Client: The target is an NlpC/P60 domain-containing protein from Bacteroidota.

Target sequence: MKHGICLQSIVAIREKPSEKSEMTNQMLFGDLFFVNEILGEWYLINTVDDSYFGWVNSLQLHLFSEEEFRKYTADDRVYSLTDSALSTSFDKTISFRFTLGSRLPFYENESFKIGDKLYNYKGKFIEKKSDIKLIDISKKYLGSPYLWGGRSIFGIDCSGLVQMSFKLKGKFLPRDASMQVKLGKTINFIEEAQEEDLAFFENEEGKITHVGILLDNKRVIHASGEVKIDDIDHNGIFNKSQNKYTHKLRIIKRIE

Starting minibinder: LEFSGAKFIKMEEVDDRYLRNLFRLKDGSWLLTVFDFKEGIQEMYVADPEDEEDNLPLRKIKQ

Consultant: All structures and binding outcomes here are computed predictions, not laboratory measurements.

Client: The binder's Gly40, in strand 4, only grazes the target's Phe69, Arg70 and Thr73. How would Gly40Asn change engagement?

Consultant: It is predicted to weaken engagement greatly, so glycine stays. The binder has no reliable placement, leaving no contacts to interpret. Possibly there is no room for a side chain here.

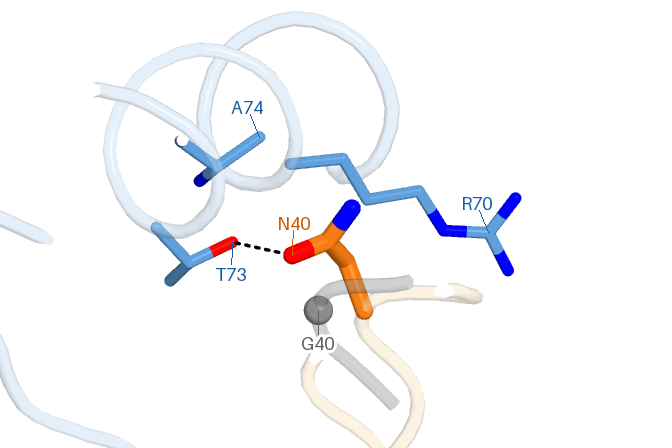
Gly40Asn, with the old residue in gray, the new in orange and the target's Arg70, Thr73 and Ala74 in blue. Here and below, any dashes link polar atoms that lie close in one sampled model; the description keeps to bonds found in a majority of the models.

Client: The binder's loop residue Phe3 rests against target Asn36, Glu37 and Phe53, and its backbone hydrogen-bonds to Glu37. Is binding lower or higher after Phe3Leu?

Consultant: Neither; predicted binding is essentially the same, and Phe3 stays. Leucine keeps Asn36 and Phe53 but loses Glu37, while binder Ser4 trades its bond to Glu37 for contact with target Leu44. The ring seems dispensable.

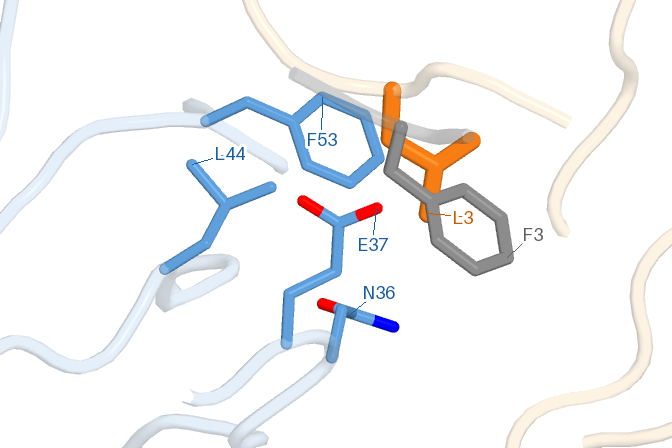
Phe3Leu beside target Asn36, Glu37, Leu44 and Phe53.

Client: In strand 3, binder Phe35 touches target Phe34, Val48 and Thr73. With Phe35Val, which way would binding move?

Consultant: Sharply upward, the prediction says, making this the best design so far. Valine touches only Phe34, but binder Phe3, Glu13 and Leu19 gain contacts with target Leu44, Phe172 and Asp49, respectively. Removing the bulky ring may let the binder settle more closely.

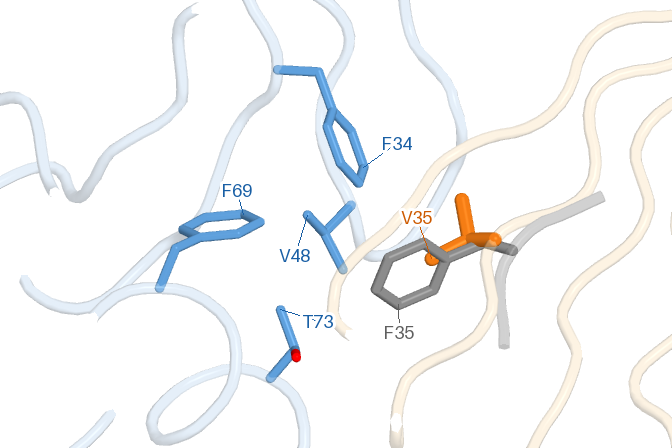
Phe35Val among target Phe34, Val48, Phe69 and Thr73.

Client: Binder Lys38, in a loop, brushes target Arg70 and Ala74. How does Lys38Asp stack up against the best design so far?

Consultant: Behind it in predicted binding, so lysine stays. Aspartate's backbone hydrogen-bonds to Arg70, but no salt bridge appears despite their opposite charges. The contacts don't explain the drop.

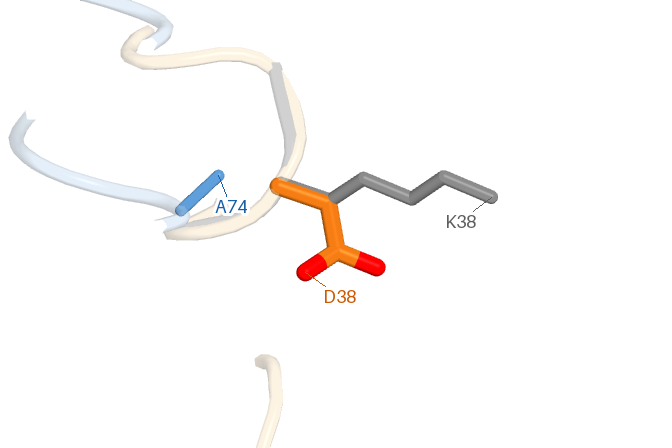
Lys38Asp near target Ala74.

Client: Binder Phe8, in strand 1, lies against target Pro174 and Met179. Is Phe8Ile predicted to bind more strongly?

Consultant: Yes, it appears to, and the change is carried forward. Isoleucine keeps Met179 and gives up Pro174, and some contacts elsewhere disappear. Those losses don't explain the gain, though a smaller residue may fit more easily.

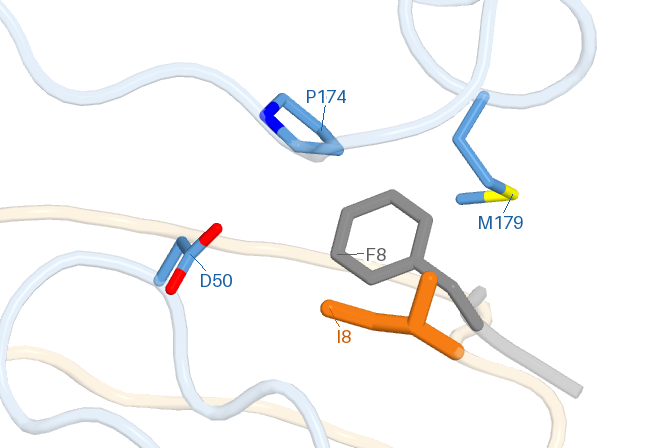
Phe8Ile with target Asp50, Pro174 and Met179.

Client: The backbone of binder Gly40 now hydrogen-bonds to target Thr73. What would Gly40Ala do to engagement?

Consultant: Modelled engagement weakens severely, so glycine remains. Alanine presses against target Arg70 and Thr73, and both it and binder Phe37 lose the backbone bonds to Thr73. Together with the asparagine result, this suggests that only glycine lets the backbone approach closely enough.

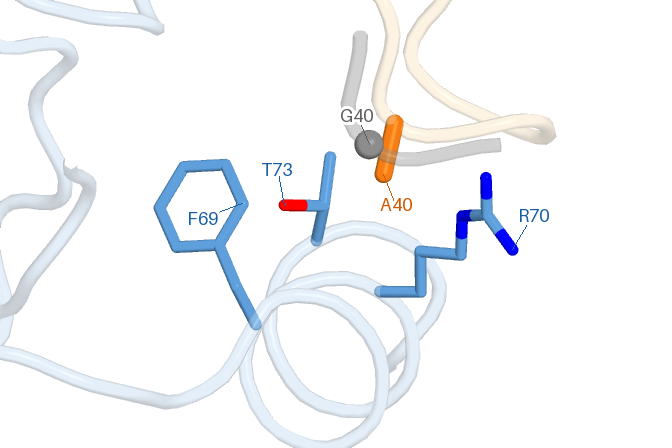
Gly40Ala beside target Phe69, Arg70 and Thr73.

Client: In strand 2, binder Asn21 touches and hydrogen-bonds to target Ser51. Is binding lower or higher after Asn21Gln?

Consultant: Much lower, as predicted here, so asparagine stays. Glutamine still bonds to Ser51 and also touches target Asp50, so the contacts offer no clear cause. Its extra methylene may strain a closely spaced polar pairing.

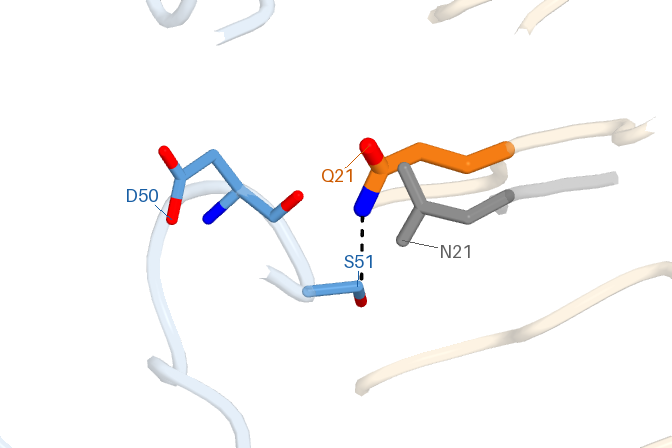
Asn21Gln with target Asp50 and Ser51.

Client: Binder Ile8 rests on target Met179. If the best design so far acquires Ile8Gln, where would binding go?

Consultant: Upward, by the prediction, and glutamine is kept. It still touches Met179, while the backbones of binder Phe3 and Ser4 gain hydrogen bonds to target Glu37. The position may be partly exposed, suiting a flexible polar residue better than phenylalanine or isoleucine.

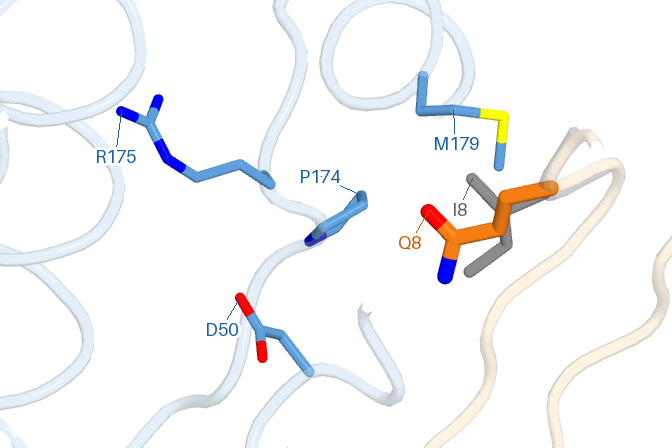
Ile8Gln among target Asp50, Pro174, Arg175 and Met179.

Client: The binder's loop residue Glu2 hardly reaches target Glu37. How does Glu2Ser compare with the best design so far?

Consultant: Roughly level in computed binding, so it isn't adopted. Serine hydrogen-bonds to Glu37, but binder Ser4 loses its bond to that residue and Phe3 its packing there. These effects may cancel.

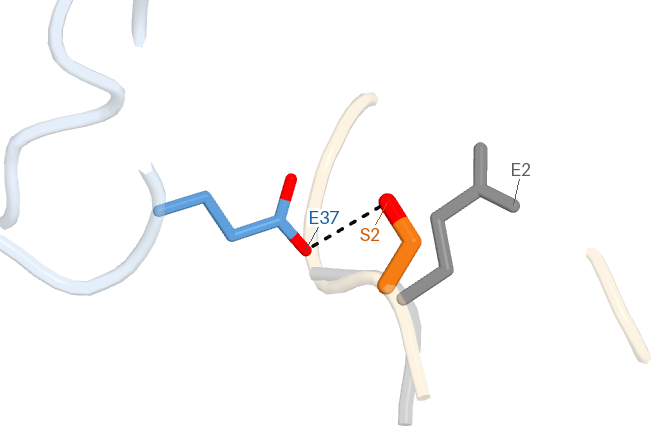
Glu2Ser next to target Glu37.

Client: Binder Gln42, in strand 4, contacts target Met1 and Phe34 and hydrogen-bonds to Asn36 and Asn46. Is Gln42Ala predicted to bind more strongly?

Consultant: No, it is expected to bind more weakly, and glutamine stays. Alanine retains only Phe34. It has no amide to pair with the target's asparagines, and new contacts elsewhere apparently don't compensate.

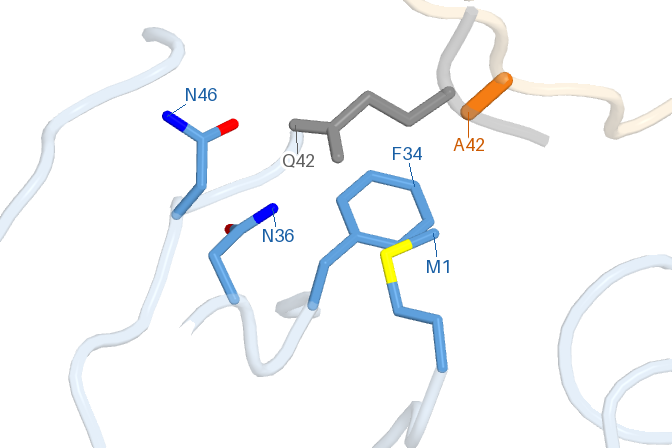
Gln42Ala with target Met1, Phe34, Asn36 and Asn46.

Client: Binder Val35 touches just target Phe34. How would Val35Tyr affect engagement?

Consultant: Predicted engagement falls steeply, so valine remains. Tyrosine reaches target Phe34, Val48 and Thr73, as phenylalanine does, and hydrogen-bonds to Thr73. However, binder Glu13 leaves target Phe172, and binder Asp16 loses its salt bridge to target Lys128. Either ring probably props the surfaces apart.

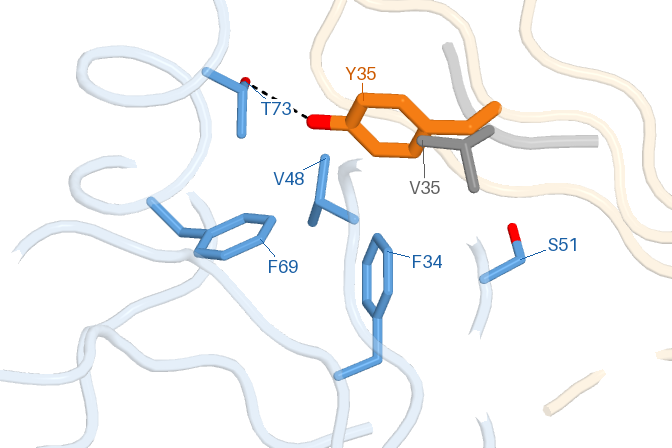
Val35Tyr among target Phe34, Val48, Ser51, Phe69 and Thr73.

Client: In strand 1, binder Glu13 leans on target Phe172. Does Glu13Ile lower or raise binding?

Consultant: It lowers modelled binding, so glutamate stays. Isoleucine still meets Phe172, but binder Phe37 and Gly40 lose their backbone bonds to target Thr73, and binder Glu39 its salt bridge to target Arg70. The branched side chain may shift how the binder sits.

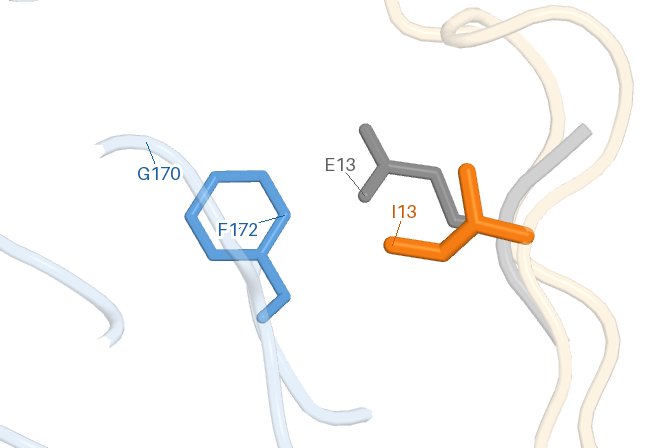
Glu13Ile near target Gly170 and Phe172.

Client: The binder's loop residue Ser4 touches and hydrogen-bonds to target Trp55, while its backbone bonds to target Glu37. Which direction would Ser4His move binding?

Consultant: Far downward in the prediction, so serine is retained. Histidine bonds to the backbone of target Glu15 instead. Binder Phe3 also loses Glu37, and binder Ala6 loses target Phe53, suggesting that the larger side chain displaces the loop.

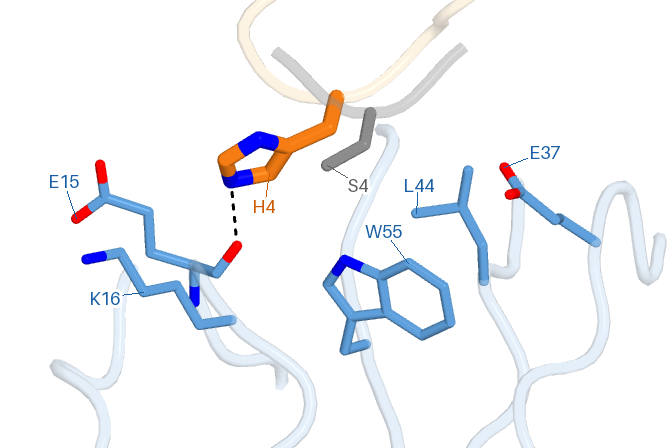
Ser4His with target Glu15, Lys16, Glu37, Leu44 and Trp55.

Client: Binder Glu39, in a loop, forms a salt bridge with target Arg70. Where does Glu39Thr stand against the best design so far?

Consultant: Behind it on expected binding, so glutamate stays. Threonine offers Arg70 only a backbone hydrogen bond, and binder Ser4 and Gln42 lose bonds to target Glu37 and Asn36, respectively. Losing the charge pairing is a likely cause.

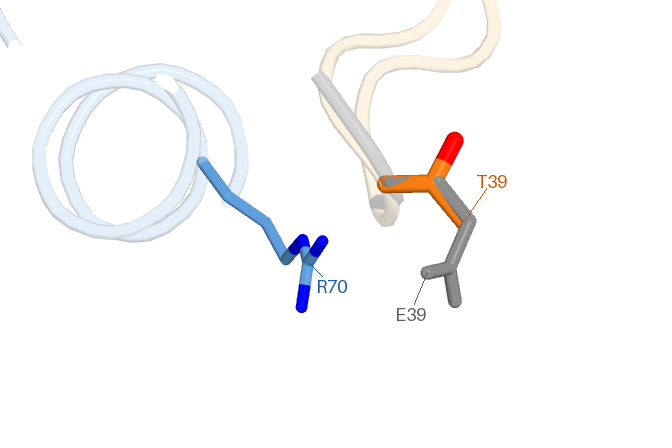
Glu39Thr beside target Arg70.

Client: In strand 3, binder Leu31 sits against target Phe53. Is Leu31Trp predicted to bind more strongly?

Consultant: No, its computed binding is far weaker, and leucine stays. Tryptophan finds no stable contact with the target. Binder Thr33 picks up target Ser51 and Phe53, but binder Phe3 loses target Asn36 and Glu37. The indole is probably too large for leucine's place.

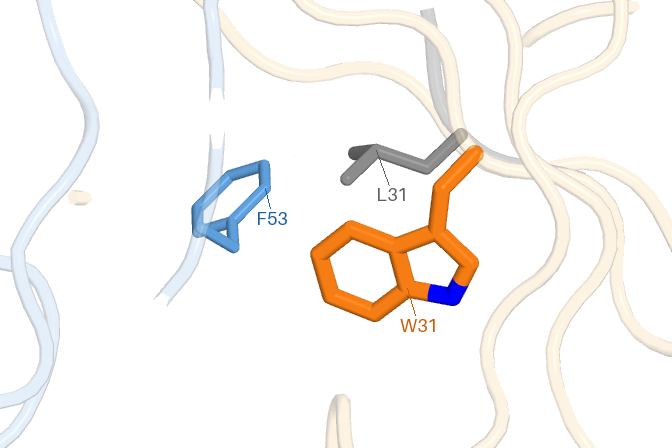
Leu31Trp near target Phe53.

Client: Which design is best overall?

Consultant: The one carrying Phe35Val and Phe8Gln, the latter by way of isoleucine. It is predicted to bind far better than the start, with a confidently modelled interface.

Its sequence: LEFSGAKQIKMEEVDDRYLRNLFRLKDGSWLLTVVDFKEGIQEMYVADPEDEEDNLPLRKIKQ

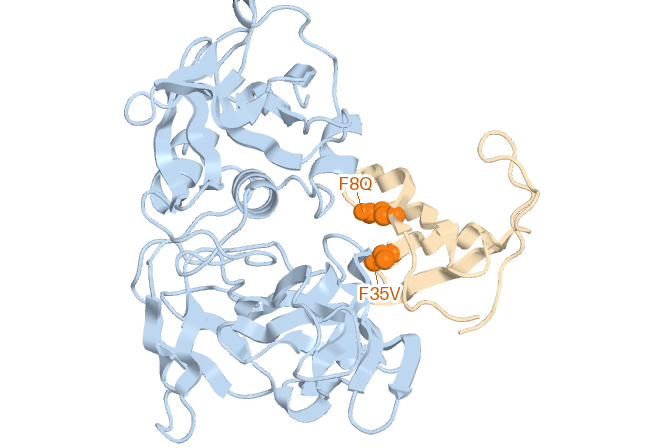
The final complex, with the target pale blue, the binder pale orange and the changed side chains, Gln8 and Val35, as orange spheres.

Client: What does this target want from a binder?

Consultant: The predictions favor hydrophobic packing of the appropriate size. Binder Phe3, Ala6, Phe23 and Leu31 gather around target Phe53, with leucine serving about equally at position 3. Binder Met11 and Phe37 meet target Phe172, though neither is varied here. Compact valine at binder position 35 suits target Phe34, while at position 8, beside target Met179, glutamine is preferred to isoleucine or phenylalanine.

They also favor keeping the polar pairings: binder Ser4 with target Glu37 and Trp55, binder Asn21 with target Ser51, binder Gln42 with target Asn36 and Asn46, and binder Glu39 with target Arg70. Binder position 40 is best left as glycine, close to target Thr73.

On the binder, they argue against isoleucine at 13, aspartate at 38 and, above all, added bulk at 4, 21, 31, 35 and 40. A larger side chain can make more contacts of its own and still lower predicted binding.